# Fitting a nanobody to an exposed strand and an acidic helix

An exposed β-strand poses a mixed chemical problem for a binder. Its backbone offers hydrogen bonds that demand precise alignment, while its hydrophobic side chains need covering. On this DUF3343 domain-containing protein from a Clostridiales bacterium, such a strand lies beside a helix bearing glutamates, so the binder must place polar and nonpolar groups close together.

Target sequence: MSQVLYTFSSSHTAMEAELLCEEMGHPCRLIPLPSMISAGCGLALLCPAASRGAVAGLLRQHQLETEGLYAGAGKVWEEMRDDLP

Starting nanobody, 125 residues: QVQLVESGGGSVQAGGSLRLSCAASGQTVSNYDWGWFRQAPGKEREGVAALFVDHDLTYYADSVKGRFTVSLDNAKNTVYLQMNSLKPEDTALYYCAAARPPLSVTKLEPGMDYWGQGTQVTVSA

The two are predicted to dock like this:
């Protein structure tokens, strides 16, 4: 799995997360929330898998609450457990 | 270098449909992310639809959601915008644009590397 996807309860939080990652030099970007994850509208933060630990720490440090975390490549996403690093 | 040529614009009465085409040359359409934009007189250009090809995901502005559909035809090397249930408010010059990945949904217009010339869509009441 070459990418990870963070989901959020609001678009405001997702946009804050993208800005923070950009400021800190992480190559993350917002994409539309994939329908296989949720039928609703929204945004998700797409990051390289290699950036997962650093991005997770950054989001936690700035209290940007995530709703979910998924691992994937391209069109396929698999939910990751909360206890994974 | 990629060249983009829009076609399919024209005049239609409200409630009608049009399909815009964006023919690409020089590169394969599946190598890029795509956007459709429109600019009405006196207004700033706005993104109406985007296609994130690697993820098979689409974005639509709220004003067109449910009425417009973006799609890609690899065999014809062409990107389409199907516009249904057209309203006078949809009157604008429509542009297709291509982005080298990665594209962010919050930075659609500045993320585009190549632009077509635009095709006029006019919707009469």
């Amino acid at each position: 799995m070459s990418q990870v996807l963070y989901t959020f309860s609001s678009s405001h939080t997702a946009m804050e997360a993208e800005l923070l990652c950009e400021e800190m030099g992480h190559p993350c970007r917002l994409i539309p929330l994939p329908s296989m994850i949720s039928a609703g509208c929204g945004l998700a933060l797409l990051c390289p898998a290699a950036s997962r630990g650093a991005v997770a720490g950054l989001l936690r440090q700035h209290q940007l609450e995530t709703e979910g975390l998924y691992a994937g490549a391209g069109k396929v996403w698999e939910e990751m457990r909360d206890d994974l690093p | 270098q990629v060249q983009l040529v829009e076609s399919g614009g024209g005049s239609v009465q409200a409630g009608g449909s049009l399909r815009l085409s964006c023919a690409a040359s020089g590169q394969t359409v599946s190598n890029y992310d795509w956007g459709w934009f429109r600019q009405a007189p006196g207004k700033e250009r706005e993104g109406v639809a985007a296609l994130f090809v690697d993820h098979d995901l689409t974005y639509y502005a709220d004003s067109v959601k449910g009425r417009f559909t973006v799609s890609l035809d690899n065999a014809k090397n062409t990107v389409y915008l199907q516009m249904n249930s057209l309203k006078p408010e949809d009157t604008a010059l429509y542009y297709c644009a291509a982005a080298r990945p990665p594209l962010s949904v919050t930075k659609l217009e500045p993320g585009m590397d190549y632009w077509g010339q635009g095709t006029q869509v006019t919707v009469s009441a």

All structures and outcomes described here are computed, not measured. Residues are numbered sequentially along each chain, without an antibody numbering scheme.

In the starting model, the nanobody's CDR2 loop covers target I31, P32 and P34 and reaches L46, G74, K75 and W77. Its CDR3 loop runs along target R29 to I31 and meets E18 and E22 on the helix. Every substitution is in the binder, and each candidate is compared with the parent sequence, the best design up to that point.

## L103→F/V105→I

In CDR3, L103 only grazes target R29, L30 and I31. V105 forms a backbone-to-backbone hydrogen bond with target L30 and rests against L30, I31 and L43.

The candidate scores far below the starting design, and no reliable binding mode emerges. Both substitutions add bulk beside the strand, which may disturb the backbone pairing, but their effects cannot be separated.

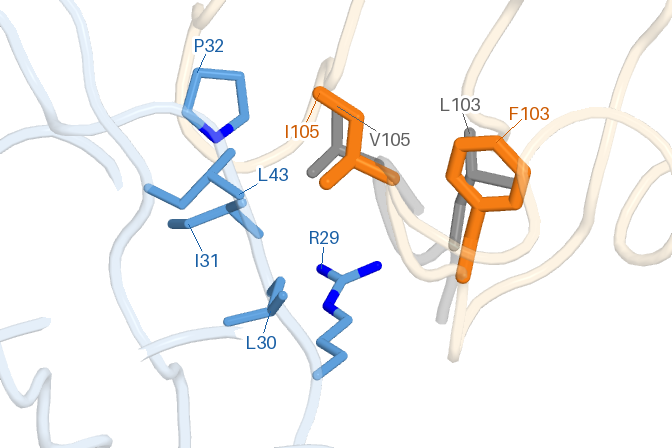
V105→I and L103→F near target R29 to P32 and L43, with old side chains in gray, new ones in orange and target residues in blue. In every panel, a dashed line is a polar contact in that particular model; a bond that most other predictions lack is treated as absent in the text.

## F52→W/S104→W

F52 in CDR2 lies against target I31 and P32. S104 in CDR3 hydrogen-bonds to target E18 and touches R29.

The predicted loss is large, leaving the nanobody without a dependable placement. Tryptophan is unlikely to reproduce serine's short hydrogen bond between helix and strand, although the larger ring at 52 could also interfere.

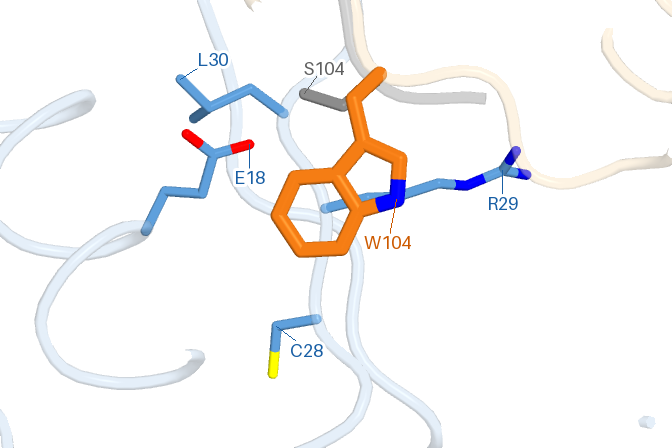
S104→W beside target E18, C28, R29 and L30.

## L57→G/T58→A

In CDR2, L57 contacts target I31, P32 and P34, while T58 just brushes P32.

The modelled interface improves, and this candidate becomes the parent sequence. G57 only skims target P32 and L33, and A58 remains marginal. In CDR3, however, S104 gains a hydrogen bond to the backbone of target L30, and V105 now reaches P32. Trimming CDR2 may let the nanobody settle more closely on the strand, making up for the lost leucine contacts.

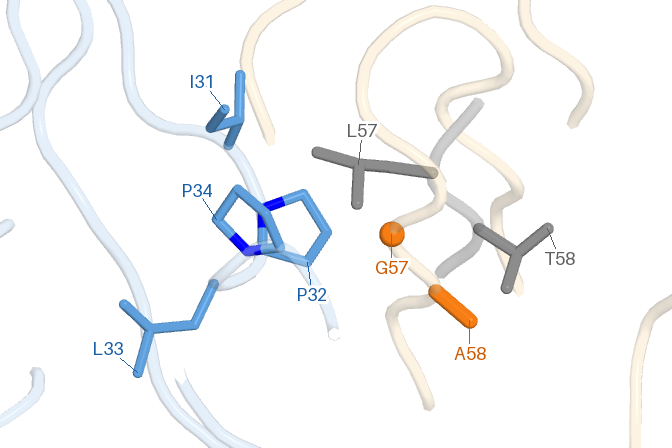
L57→G and T58→A alongside target I31, P32, L33 and P34.

## D56→Y/T106→H

In the current parent, D56 of CDR2 hydrogen-bonds to target S35 and lies against K75. T106 of CDR3 hydrogen-bonds to target E18.

This pair ranks far worse, and its position on the target is uncertain. Two compact polar groups become rings, which probably cannot reach the same partners without displacing the loops.

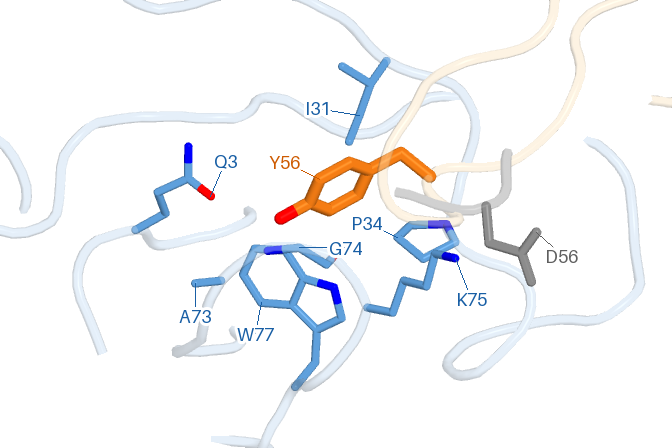
D56→Y, overlaid on the parent's pose, with target Q3, I31, P34, A73 to K75 and W77.

## A58→S/V105→Q

A58 makes only glancing contact with target P32. V105 pairs with the L30 backbone and sits among target L30, I31, P32 and L43.

The candidate is far inferior by the score and yields no trustworthy complex. Glutamine brings a longer, polar side chain into hydrophobic surroundings. That seems a likelier cause than the added hydroxyl at 58, though neither is tested alone.

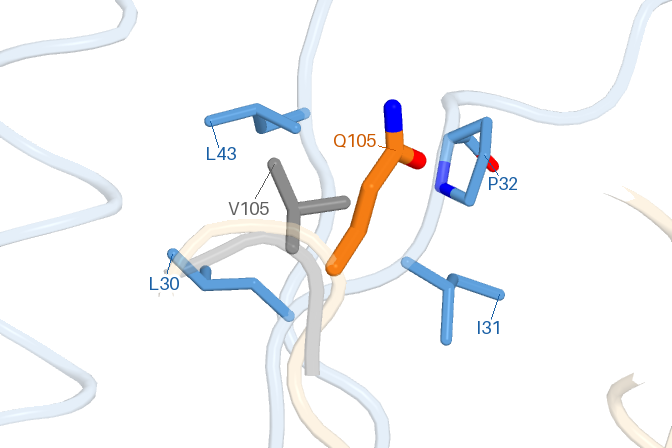
V105→Q among target L30, I31, P32 and L43.

## D56→S/S104→Y

D56 contacts target S35 and K75, while S104 hydrogen-bonds to both target E18 and the L30 backbone.

The modelled interface deteriorates sharply, and no clear docking arrangement remains. Tyrosine keeps a hydroxyl but holds it much farther from the backbone, probably too far to bridge these partners. Serine at 56 also removes a negative charge near target K75.

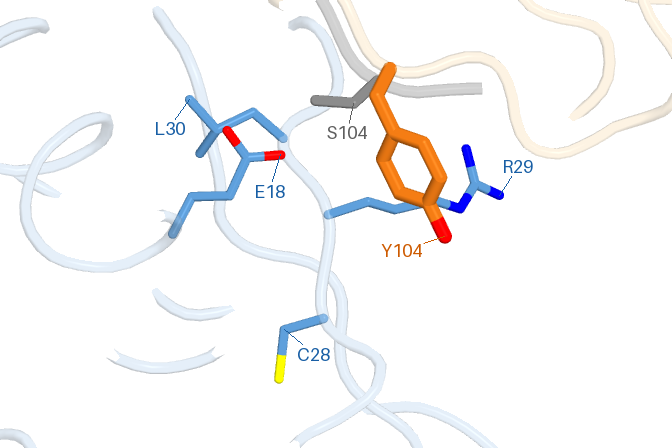
S104→Y, overlaid on the parent's pose, beside target E18, C28, R29 and L30.

## H55→Y/P102→S

H55 in CDR2 rests on target I31, L46 and G74. P102 in CDR3 leans against target R29.

The result is a large predicted loss, with no well-defined binding mode. Proline restricts the backbone, so replacing it may loosen the segment that meets the strand. This candidate alone cannot reveal what the tyrosine contributes.

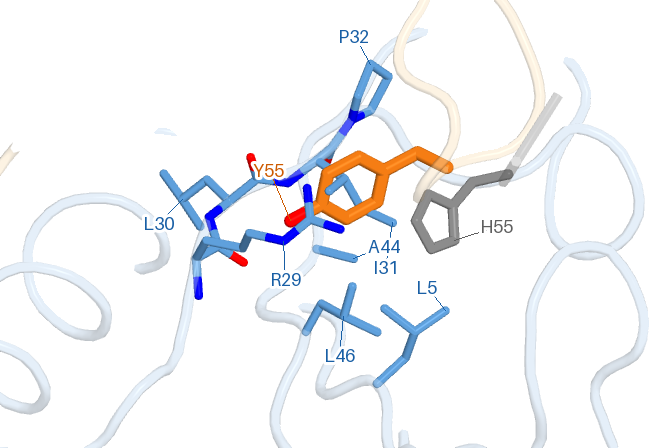
H55→Y, overlaid on the parent's pose, with target L5, R29 to P32, A44 and L46.

## D56→N/V105→M

D56 hydrogen-bonds to target S35 next to K75, and V105 occupies the patch formed by target L30, I31, P32 and L43.

The candidate ranks far worse and cannot be placed reliably. Asparagine preserves aspartate's shape but not its charge, and methionine preserves valine's hydrophobicity but not its compact branching. Either difference could matter.

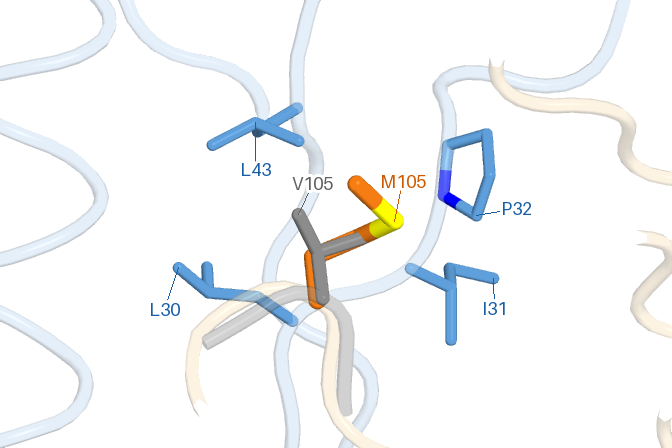
V105→M next to target L30, I31, P32 and L43.

## H55→Y/R100→G

H55 touches target I31, L46 and G74, whereas R100 in CDR3 has no persistent contact with the target.

This candidate scores above the parent sequence and replaces it. Y55 keeps the histidine's contacts, adds target W77, and hydrogen-bonds to Q3 and R29. G100 stays clear of the target, and binder T106 now touches target M15.

Tyrosine appears to suit this spot because its ring covers hydrophobic surface while its hydroxyl reaches polar neighbours. Glycine may also help by altering the loop. The result points to P102→S as the likelier cause of the earlier loss with H55→Y.

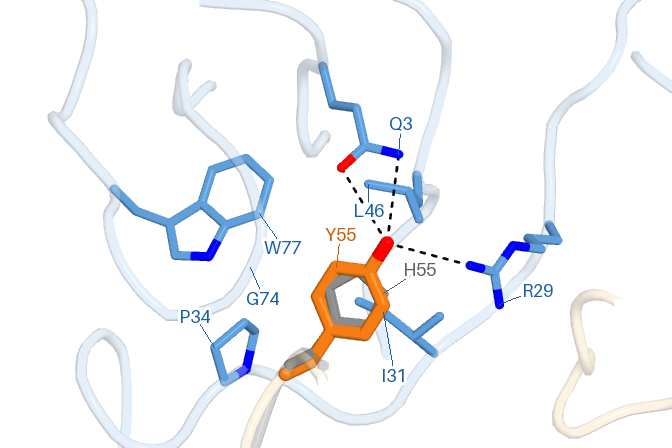
H55→Y amid target Q3, R29, I31, P34, L46, G74 and W77.

## P101→R/P110→K

Neither of these CDR3 prolines makes lasting contact with the target.

The pair brings a predicted gain and is carried forward. R101 and K110 also stay off the target, and the contact between binder T106 and target M15 disappears. The contacts do not explain the improvement; altered loop flexibility or added positive charge are only possibilities.

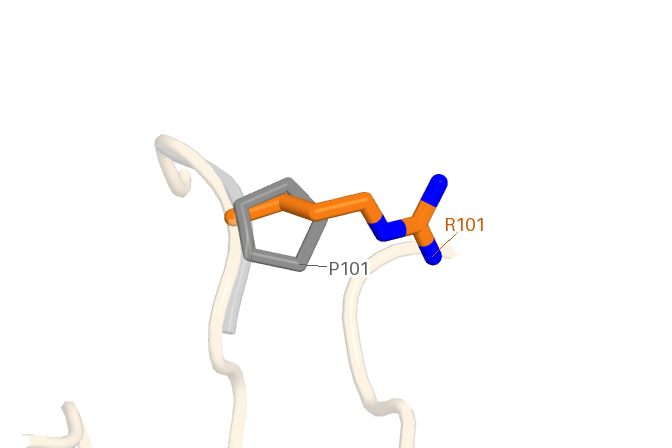
P101→R, with no target residue near enough to be drawn.

## D54→R/L103→S

D54 in CDR2 lies at the fringe of target G74 and K75. In this parent, L103 hydrogen-bonds through its backbone to target R29.

The candidate scores far below the parent sequence. R54 remains peripheral and S103 keeps the backbone bond. Binder V105 gains contact with target P32, but Y55 loses its hydrogen bond to Q3. A positive charge near target K75 may be unfavorable, or leucine may help support CDR3.

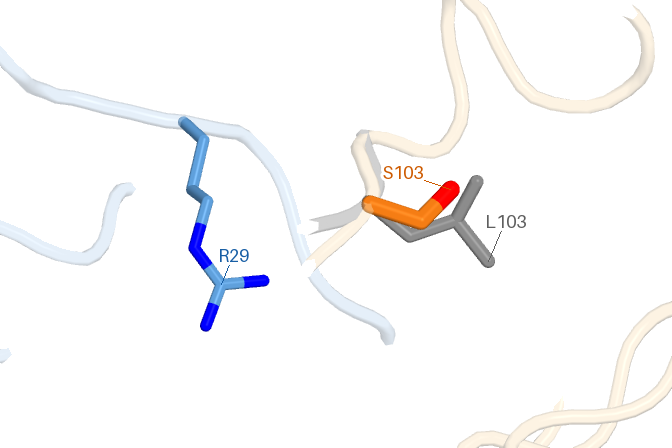
L103→S beside target R29.

## D54→E/K107→R

D54 is barely in reach of target G74 and K75, while K107 in CDR3 forms a salt bridge with target E22.

The ranking is essentially unchanged, and the parent sequence stays. E54 lies against target G74, and R107 maintains the bridge to E22. Both substitutions conserve charge, which probably explains why they are tolerated.

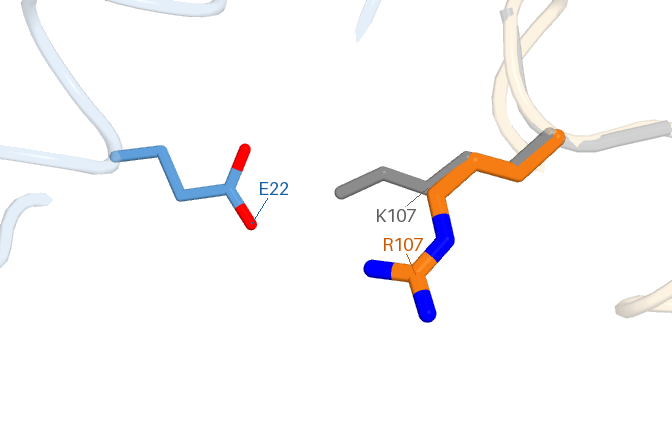
K107→R facing target E22.

## D54→A/S104→L

D54 sits at the edge of the interface near target G74 and K75. S104 links target E18 to the L30 backbone through hydrogen bonds.

The modelled interface deteriorates greatly. A54 stays marginal, and L104 rests against target R29 without either of serine's bonds. Also lost are the backbone pairing of binder V105 with L30, the bridge from K107 to E22, and the bond from Y55 to Q3. A bulky side chain at 104 plausibly pushes CDR3 out of alignment, in keeping with the tryptophan and tyrosine candidates, although D54→A may contribute.

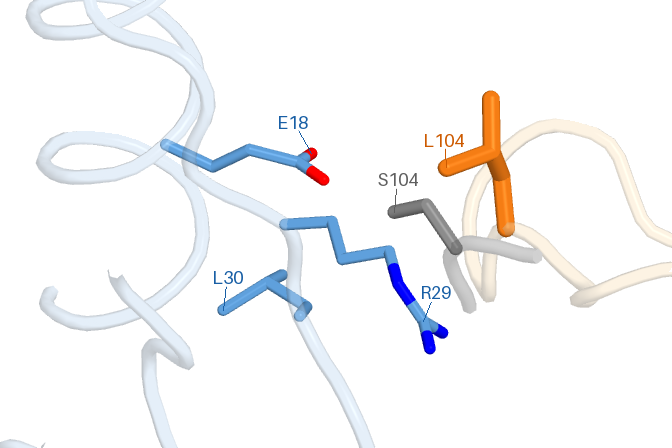
S104→L near target E18, R29 and L30.

## Y55→S/K107→R

Y55 hydrogen-bonds to target Q3 and R29 and covers I31, L46, G74 and W77. K107 pairs with target E22.

This candidate is far inferior by the score. S55 only brushes target I31 and P34, and binder D56 loses a backbone hydrogen bond with S35. R107 bridges to both E18 and E22, and V105 reaches P32, but these additions do not compensate. Since K107→R was tolerated earlier, removing the tyrosine is the probable cause.

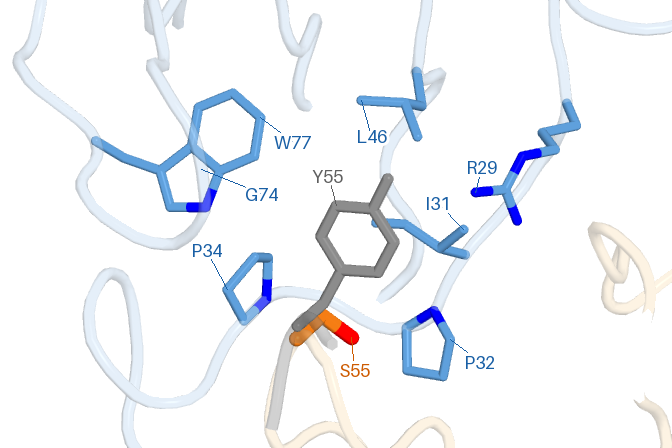
Y55→S with target R29, I31, P32, P34, L46, G74 and W77.

## F52→L/V105→I

F52 covers target I31 and P32. V105 pairs with the L30 backbone and contacts target L30, I31 and L43.

A large predicted loss follows. Yet L52 touches the same residues, and I105 keeps valine's contacts while adding P32, so the contacts do not account for the drop. The fit may depend on the exact shape of the flat ring, the small valine, or both.

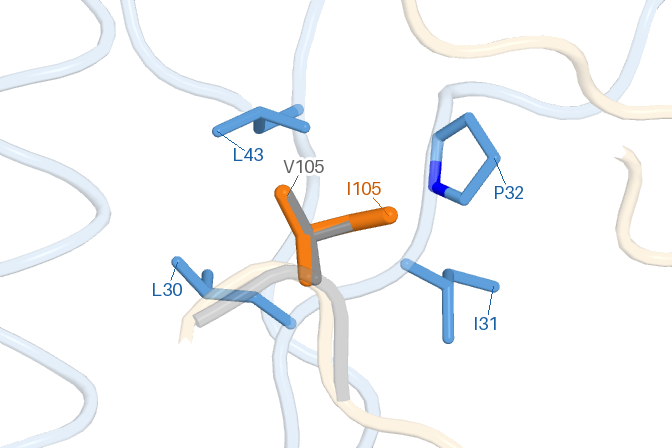
V105→I against target L30, I31, P32 and L43.

## Y55→S/L103→D

Y55 spans target I31, L46, G74 and W77 and bonds to Q3 and R29. The L103 backbone also bonds to target R29.

The candidate ranks far worse, with no credible placement on the target. Serine again removes the aromatic surface at 55, and aspartate puts a charge where leucine may support the loop. Any attraction to target R29 appears insufficient to offset this.

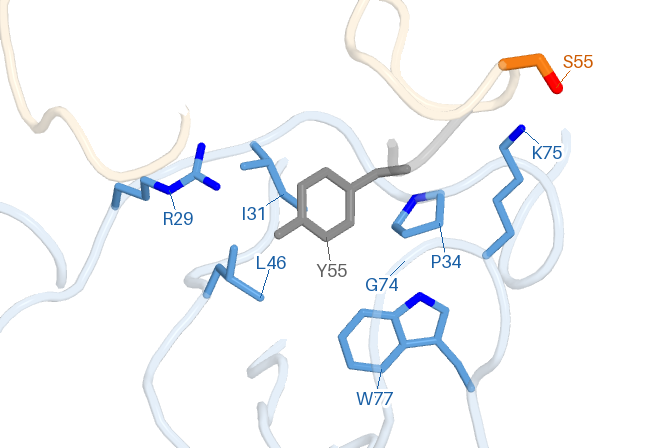
Y55→S, overlaid on the parent's pose, with target R29, I31, P34, L46, G74, K75 and W77.

## The resulting design

The best design carries H55→Y/L57→G/T58→A/R100→G/P101→R/P110→K. It ranks far better than the start, and its interface is predicted with confidence. In this model, binder Y59 also touches target P32, and framework residue K65 touches target C41.

Final sequence: QVQLVESGGGSVQAGGSLRLSCAASGQTVSNYDWGWFRQAPGKEREGVAALFVDYDGAYYADSVKGRFTVSLDNAKNTVYLQMNSLKPEDTALYYCAAAGRPLSVTKLEKGMDYWGQGTQVTVSA

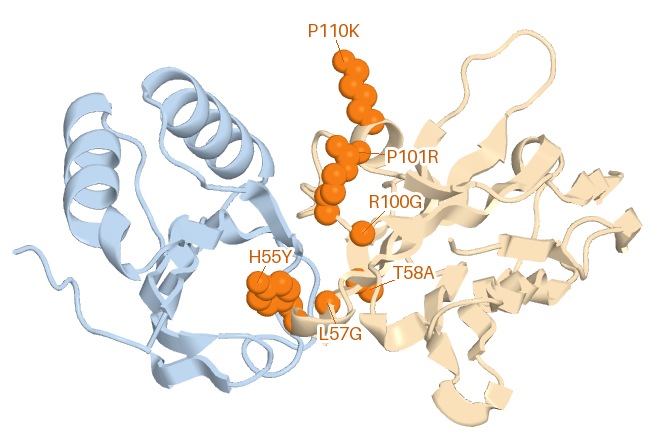
The final complex, with the target in pale blue, the binder in pale orange and side chains that differ from the start as orange spheres.

## What the predictions favor at this site

Because the substitutions come in pairs, preferences at single positions are inferences. Along the target strand, the predictions favor an intact CDR3 segment from P102 to K107. Proline at 102 rests on target R29, leucine at 103 bonds to it through the backbone, and a compact valine at 105 pairs with L30 amid hydrophobic side chains. Toward the helix, they favor small hydroxyl residues at 104 and 106 for target E18, and lysine or arginine at 107 for E22.

In CDR2, they favor phenylalanine at 52 over target I31 and P32, tyrosine at 55 to combine hydrophobic contact with bonds to Q3 and R29, and aspartate at 56 by S35 and K75. Small residues at 57 and 58 are favored together, as is a negative charge at 54.

The changes to avoid are bulky side chains at 104, larger ones at 105, and loss of the ring at 55. An added contact or a conservative substitution is no guarantee of better predicted binding. The favored designs keep small polar groups and backbone atoms aligned with the target's strand and helix.